Designing a minibinder against acetolactate synthase

The target was acetolactate synthase from Litoreibacter roseus, or possibly one domain of it.

Target sequence: MLGARVALGFFLGATASVAEDAIKVPSGAQVVFQEMRIDDGGGSDAVLRVRYVAPQIADTSTYGFDVIEPDLSYLCETHGLLLRSERAPDTREIVISIASEPIAFGETTPEVVQYFDVFRVDSDHCIWSGL

Starting binder sequence: MTADDFELEAARVVVREDGQLRIRAKFALSPDDRMTLLAIVEPDGSPAIEVSPLPKPVMELPEDEARDLAEDLLEQALEAAERGEAEVVYAGGQ

Computed backbone of the complex, before any changes:
Amino acid sequence: MLGARVALGFFLGATASVAEDAIKVPSGAQVVFQEMRIDDGGGSDAVLRVRYVAPQIADTSTYGFDVIEPDLSYLCETHGLLLRSERAPDTREIVISIASEPIAFGETTPEVVQYFDVFRVDSDHCIWSGL
Amino acid sequence: MTADDFELEAARVVVREDGQLRIRAKFALSPDDRMTLLAIVEPDGSPAIEVSPLPKPVMELPEDEARDLAEDLLEQALEAAERGEAEVVYAGGQ
Repeated sequence: MLGARVALGFFLGATASVAEDAIKVPSGAQVVFQEMRIDDGGGSDAVLRVRYVAPQIADTSTYGFDVIEPDLSYLCETHGLLLRSERAPDTREIVISIASEPIAFGETTPEVVQYFDVFRVDSDHCIWSGL
Repeated sequence: MTADDFELEAARVVVREDGQLRIRAKFALSPDDRMTLLAIVEPDGSPAIEVSPLPKPVMELPEDEARDLAEDLLEQALEAAERGEAEVVYAGGQ
């Protein structure tokens, strides 16, 4: 029995770097996918809601909306369109939201920071809806 | 702080066949403080409202006052739509 003296073999696998938890976004905030929801079953008037959590945005002096807004567009183009093509290809609208903690849609909770934008899907691109 | 402190810049209302309304609106408190309102109003009139970003003065309100403000802003957007000052779309009624 060689026990602890054979631990050298385990060092060969110790270089694994795992980056599964956070999605890299322009602001540098650590954004983690929470869930995807489809309002109304995926028809052409359905809305795909892709919801993320980033605890750092609770610090609004550092992570204000102007800082986070590019992340919303980036997430739509990179992750939202992928989820749409896989799960709800007929939807024409994607709502991307990032909250400082998980919240349900329709809660007016002033202590929880949330940023979102609505995008229209056109020719496999996210077009900011203007609202 | 009241809804009169905000200016509606744009709104879009989607009217679904079941009577549900989906509202998107943009408001300005100042040139530097804008927010987007997203709402669903069920056929019985019950609203669900999210606002992003919340301006700092609104974040400091008690929860019930913040909720009342959000409801008043939603009503402004709906009134604008009734006056023809907002986009209205009838979904599923093609």

All structures and effects on binding were computed rather than measured, and may be mistaken.

1. The first variant changed binder alanine 11 to valine and methionine 59 to arginine. Ala11, on strand 1, had grazed target Leu131, and Met59, on helix 1, target Pro110 and Val113. Predicted affinity was essentially unchanged, so the starting design remained the baseline. Val11 still brushed target Leu131 and Arg59 only skimmed Thr60 and Pro110, suggesting that both positions were peripheral.

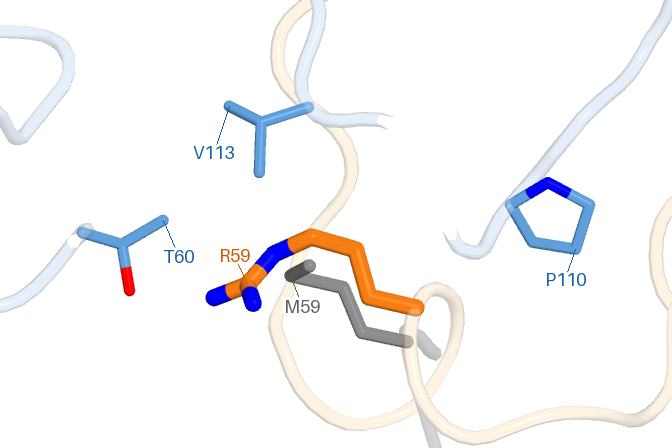
Methionine 59 to arginine, with the old side chain in gray, the new one in orange, and target Thr60, Pro110 and Val113 in blue. Only one of the repeated predictions is pictured each time, with dashes for its possible hydrogen bonds; the text goes by what most predictions agree on, which may be fewer bonds.

2. Binder lysine 26 was changed to tryptophan and valine 58 to leucine. Lys26, on strand 2, had rested against target Leu131, while Val58, on helix 1, had just reached Pro110. Predicted affinity decreased sharply, and the baseline stood. The binder could not be placed reliably, so no contacts explained the loss, although tryptophan may have crowded the end of the target chain.

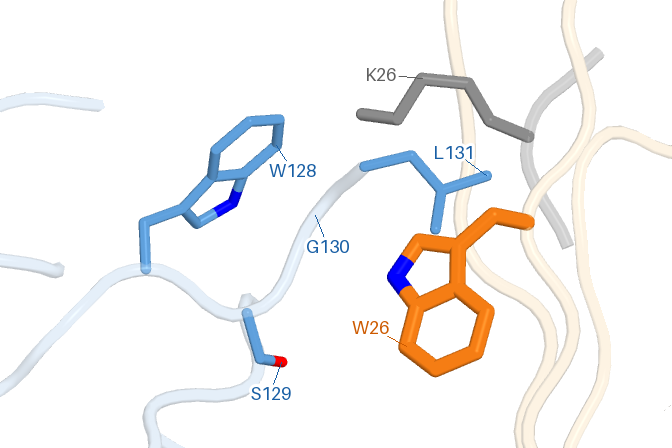
Lysine 26 to tryptophan, beside target Trp128, Ser129, Gly130 and Leu131.

3. This variant changed binder arginine 16 to glycine and arginine 22 to leucine, on strands 1 and 2. Arg16 had formed salt bridges with target Asp40 and Asp45; Arg22 had paired with Asp40 and hydrogen-bonded to the Asp45 backbone. Predicted affinity increased, and the variant became the baseline. Gly16 only grazed target Gly41, but Leu22 packed against Asp39 and Gly41. Binder Ile40 also gained contact with target Asp39, and binder Ala48 with target Phe105. Exposed salt bridges often contribute little because water competes for the charges, and closer packing may have been worth more here.

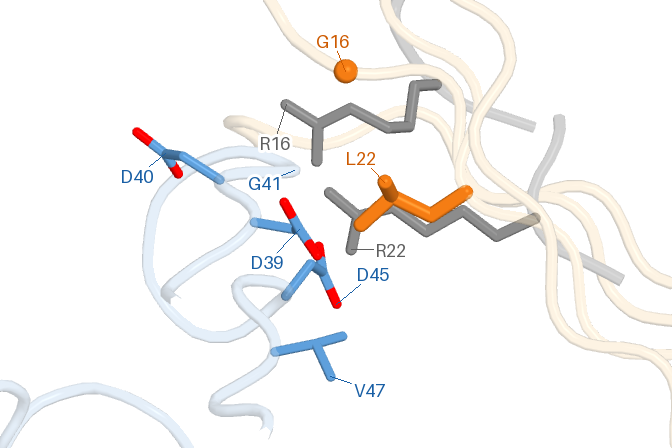
Arginine 22 to leucine and arginine 16 to glycine, with target Asp39, Asp40, Gly41, Asp45 and Val47.

4. Binder serine 46, a loop residue without lasting target contact, was changed to threonine. The mutation was predicted to be harmless but offered no advantage, and it was not kept. Thr46 also stayed clear of the target, which probably explained why its extra methyl group did not matter.

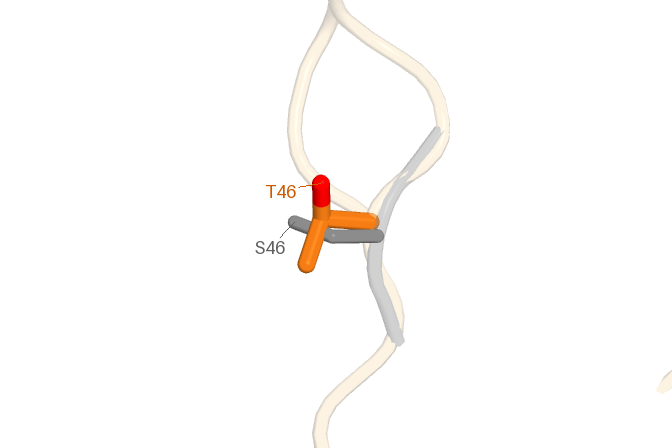
Serine 46 to threonine, with no target residue near enough to draw.

5. Next came binder isoleucine 40 to methionine and alanine 91 to arginine. Ile40, on strand 3, had packed against target Asp39 and Phe105, and Ala91, in a loop, against Gly42 and Asp45. The pair was predicted to be very damaging and was dropped. No dependable bound structure emerged. Flexible methionine may have fitted less snugly, or arginine may have been too large beside the target loop.

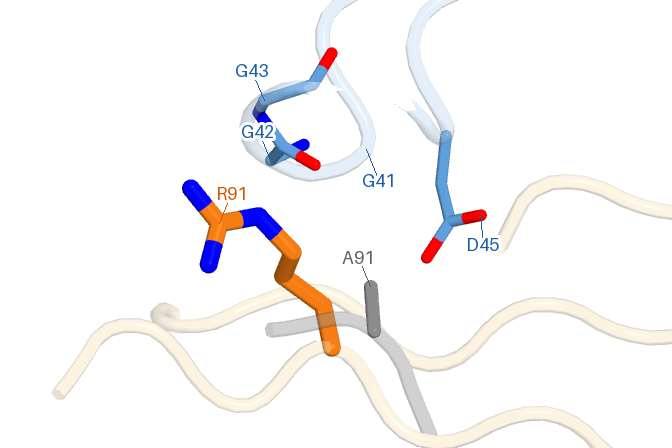
Alanine 91 to arginine, near target Gly41, Gly42, Gly43 and Asp45.

6. Binder serine 52 was changed to histidine, arginine 67 to lysine and alanine 91 to serine. Ser52, on strand 4, had hydrogen-bonded to the backbone of target Gln114 and Phe116 and lain against Tyr115 and Phe116. Arg67 had touched target Thr108, and Ala91 target Gly42 and Asp45. Predicted affinity was far lower, leaving the baseline in place. The binding mode was uncertain, but a histidine ring plausibly lacked room so close to the target backbone.

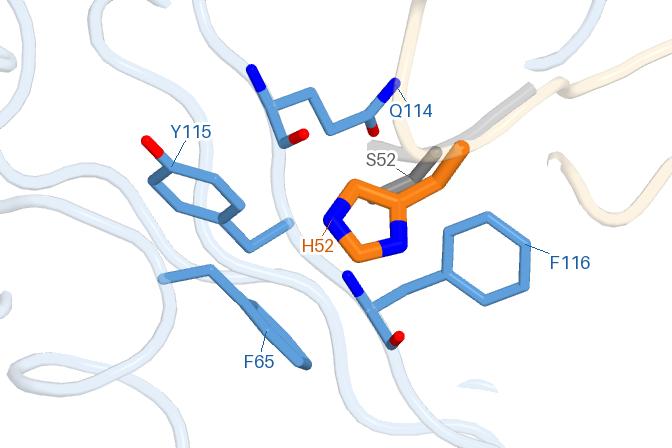
Serine 52 to histidine, with target Phe65, Gln114, Tyr115 and Phe116.

7. This variant changed binder valine 14 to histidine and isoleucine 40 to aspartate. Val14, on strand 1, had skimmed target Gly41 and Asp45, while Ile40 had rested on target Asp39 and Phe105. The mutations were predicted to impair binding severely and were discarded. The complex could not be modelled with confidence. One possible cause was the exchange of a hydrophobic side chain for a negative charge near target Asp39.

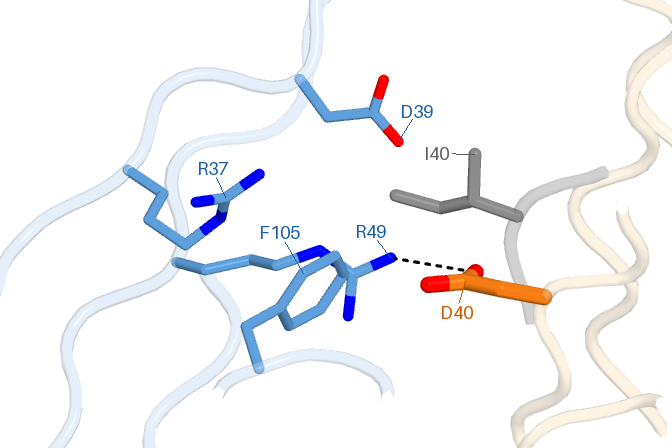
Isoleucine 40 to aspartate, among target Arg37, Asp39, Arg49 and Phe105.

8. Binder alanine 11 was changed to glutamate, glutamate 50 to leucine and methionine 59 to lysine. Glu50, on strand 4, had formed a salt bridge with target Arg51, packed against Phe105 and hydrogen-bonded to the Gly106 backbone; the other two had made only glancing contacts. Predicted affinity decreased greatly, and the baseline was retained. No trustworthy placement was found. Leucine can make neither of those polar interactions, so position 50 was the likeliest source of the loss.

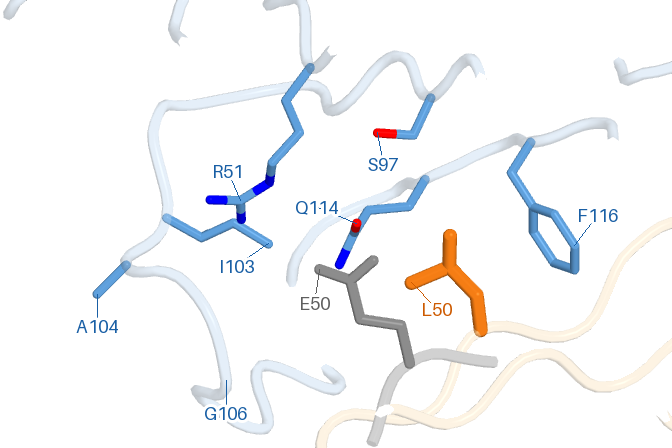
Glutamate 50 to leucine, with target residues including Arg51, Gly106, Gln114 and Phe116.

9. The binder mutations were glutamine 20 to asparagine, threonine 36 to leucine and glutamate 63 to asparagine. Gln20 had grazed target Asp40; Thr36, on strand 3, had lain against target Phe116; and Glu63, on helix 2, against target Pro110. Together they were predicted to be advantageous, and all entered the baseline. Asn20 made no persistent contact, while Leu36 and Asn63 kept the same partners. Binder Glu50 gained a salt bridge to target Arg49, and binder Ile49 a backbone hydrogen bond to target Thr108, although binder Ser52 lost its bond to target Gln114. The more hydrophobic leucine may have suited the Phe116 ring, but its effect was not isolated.

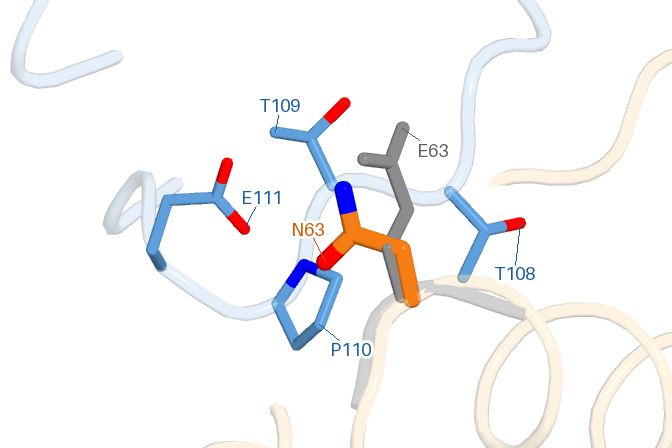
Glutamate 63 to asparagine, beside target Thr108, Thr109, Pro110 and Glu111.

10. On strand 4, binder glutamate 50 was changed to tyrosine and valine 51 to leucine. Glu50 had paired with target Arg49 and Arg51 and contacted Phe105, Gly106 and Phe116, whereas Val51 had only brushed target Gln114 and Phe116. Predicted affinity was much lower, and neither mutation was kept. The bound arrangement was unresolved, but a bulky, neutral ring was probably a poor substitute for a carboxylate beside arginines.

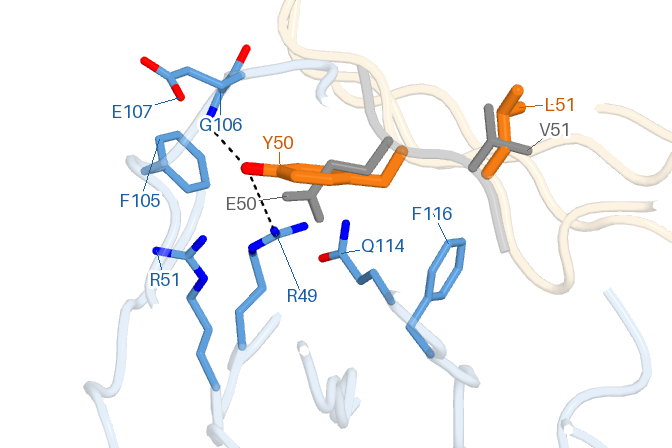
Glutamate 50 to tyrosine and valine 51 to leucine, with target residues including Arg49, Arg51, Phe105 and Phe116.

11. This variant changed binder alanine 48 to aspartate, glutamate 50 to leucine and arginine 67 to tryptophan. Ala48 had rested on target Phe105, Glu50 had paired with target Arg49 and Arg51, and Arg67 had hydrogen-bonded to the backbone of target Thr108. The set was predicted to be very harmful and was rejected. Like both earlier variants lacking Glu50, it gave no reliable complex. That pattern implicated the glutamate, though other mutations accompanied its loss each time.

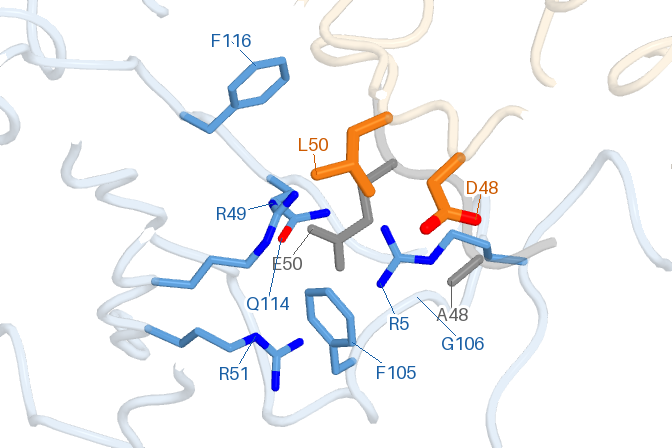
Glutamate 50 to leucine and alanine 48 to aspartate, with target residues including Arg49, Arg51, Phe105 and Gly106.

12. Binder alanine 66, which had packed against target Pro110 from helix 2, was changed to arginine. This was predicted to improve binding, and the variant became the baseline. Arg66 itself only grazed Pro110. Elsewhere, binder Arg12 gained a salt bridge to target Asp45 and binder Leu22 settled against target Asp40 and Val47, while other contacts, including the bond from binder Ile49 to target Thr108, were lost. Local contacts did not explain the gain, which may have been indirect.

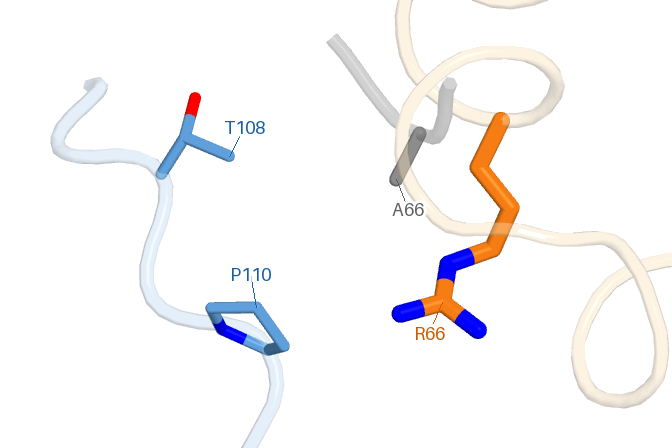
Alanine 66 to arginine, near target Thr108 and Pro110.

13. Binder arginine 12 was changed to lysine and leucine 22 to tyrosine. Arg12, on strand 1, had bridged target Asp45 and Glu93 despite the nearby positive charge of target Arg92. Leu22 had packed against target Asp39, Asp40 and Val47. Predicted affinity decreased steeply, so the baseline held. Lys12 merely skimmed target Glu93 and Leu131, and Tyr22 packed only against target Asp39. Lost charge pairing, poorer packing or both could have been responsible.

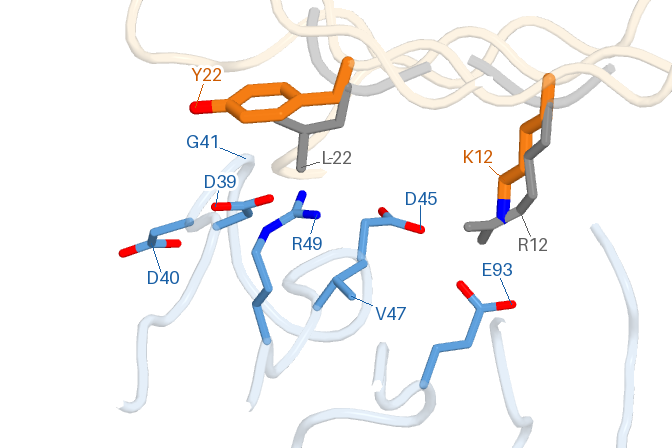
Leucine 22 to tyrosine and arginine 12 to lysine, with target residues including Asp39, Asp40, Asp45, Val47 and Glu93.

14. Binder alanine 39, on strand 3 and in slight contact with target Phe105, was changed to phenylalanine. This mutation alone was predicted to be severely damaging and was not adopted. No credible bound structure was available to explain it. The large ring may have disturbed the binder's own packing or obstructed its approach to the target.

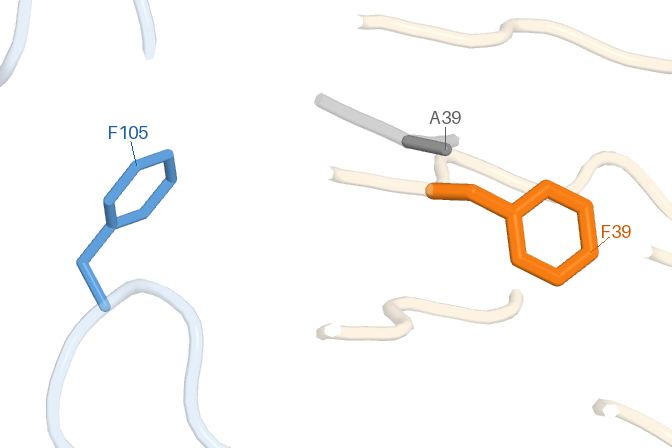
Alanine 39 to phenylalanine, beside target Phe105.

15. Next came binder alanine 10 to phenylalanine and isoleucine 40 to aspartate. Ala10, on strand 1, had touched target Leu131, and Ile40 target Asp39 and Phe105. Predicted affinity was far lower, and the pair was set aside. Phe10 kept the Leu131 contact. Asp40 in the binder formed a salt bridge with target Arg37, but sat near the like charge of target Asp39 and no longer packed against Phe105. The new bridge apparently could not offset repulsion and lost packing.

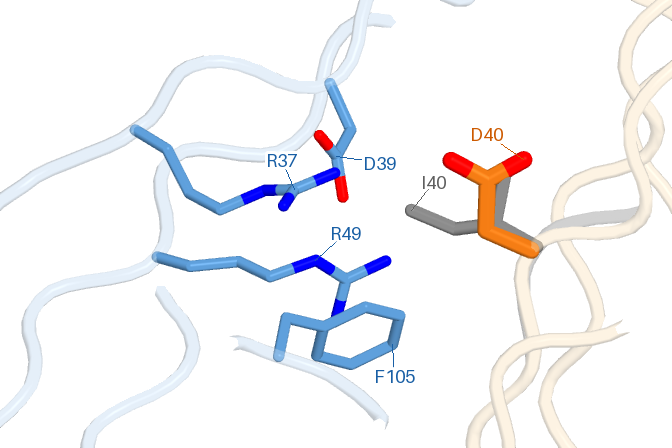
Isoleucine 40 to aspartate, with target Arg37, Asp39, Arg49 and Phe105.

16. Binder aspartate 18 was changed to glycine, isoleucine 40 to arginine and alanine 48 to threonine. Asp18, in a loop, had lacked a stable partner; Ile40 and Ala48 had both rested on target Phe105, with Ile40 also meeting target Asp39. The variant was predicted to impair binding greatly and was dropped. The binder shifted: Arg40 only grazed the target, Thr48 lay against target Gly106, and binder Leu38 and Glu50 lost their packing against target Phe105. Loosening around that ring probably outweighed the contacts gained elsewhere.

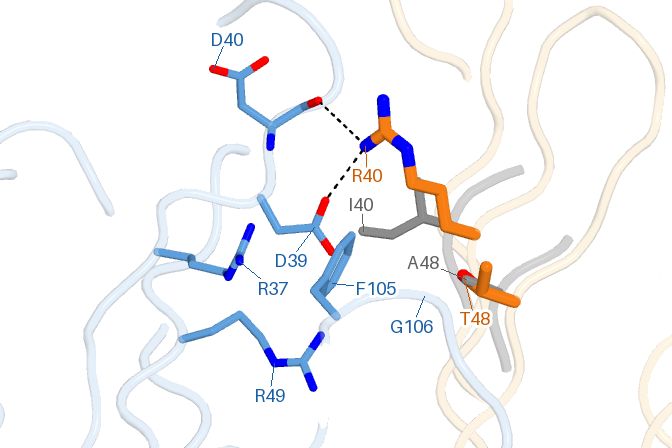
Isoleucine 40 to arginine and alanine 48 to threonine, with target residues including Asp39, Asp40, Phe105 and Gly106.

17. This variant changed binder arginine 12 to lysine, leucine 36 to tyrosine and leucine 38 to methionine. Arg12 had paired with target Asp45 and Glu93. On strand 3, Leu36 had covered target Phe116 and Leu131, and Leu38 target Val95, Phe105 and Phe116. Predicted affinity decreased markedly, and the baseline stayed. Met38 preserved its partners, but Lys12 bridged only to Glu93 and Tyr36 packed only against Phe116. Both lysine 12 variants thus lost the bridge to target Asp45, hinting that arginine's broader charged group mattered, though neither tested it alone.

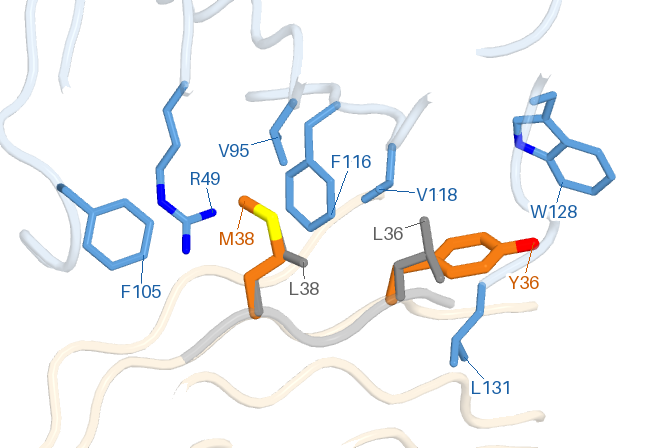
Leucine 38 to methionine and leucine 36 to tyrosine, with target residues including Val95, Phe105, Phe116 and Leu131.

The best design was variant 12, whose predicted affinity was far higher than that of the starting binder and whose interface was modelled with confidence. It carried arginine 16 to glycine, glutamine 20 to asparagine, arginine 22 to leucine, threonine 36 to leucine, glutamate 63 to asparagine and alanine 66 to arginine.

Final binder sequence: MTADDFELEAARVVVGEDGNLLIRAKFALSPDDRMLLLAIVEPDGSPAIEVSPLPKPVMELPNDERRDLAEDLLEQALEAAERGEAEVVYAGGQ

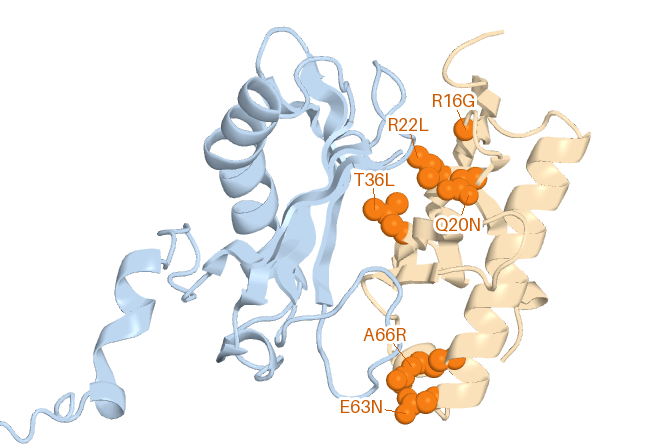
The final complex, with the target in pale blue, the binder in pale orange and side chains that differ from the start as orange spheres.

The predictions favored a binder sheet with an aliphatic center: Leu36, Leu38, Ile40 and a small Ala48, lying over target Val95, Phe105, Phe116 and Leu131. Around it they favored specific polar partners, namely glutamate at 50 for target Arg51 and the Gly106 backbone, arginine at 12 for target Asp45 and Glu93, and a compact serine at 52 against the target backbone at Gln114. Near target Asp39 and Asp40, leucine at 22 together with glycine at 16 was preferred to arginines, despite the acidic surface. Arginine at 66 was predicted to be helpful for reasons that remained unclear.

The predictions disfavored phenylalanine at binder position 39 and every variant that replaced Glu50, Ile40 or Arg12, whichever charge was placed at 40. Variants with aromatic rings at 22, 26, 36 or 52 also had much lower predicted affinity. Apart from position 39, these warnings came from combined mutations, so they were less certain for any single residue.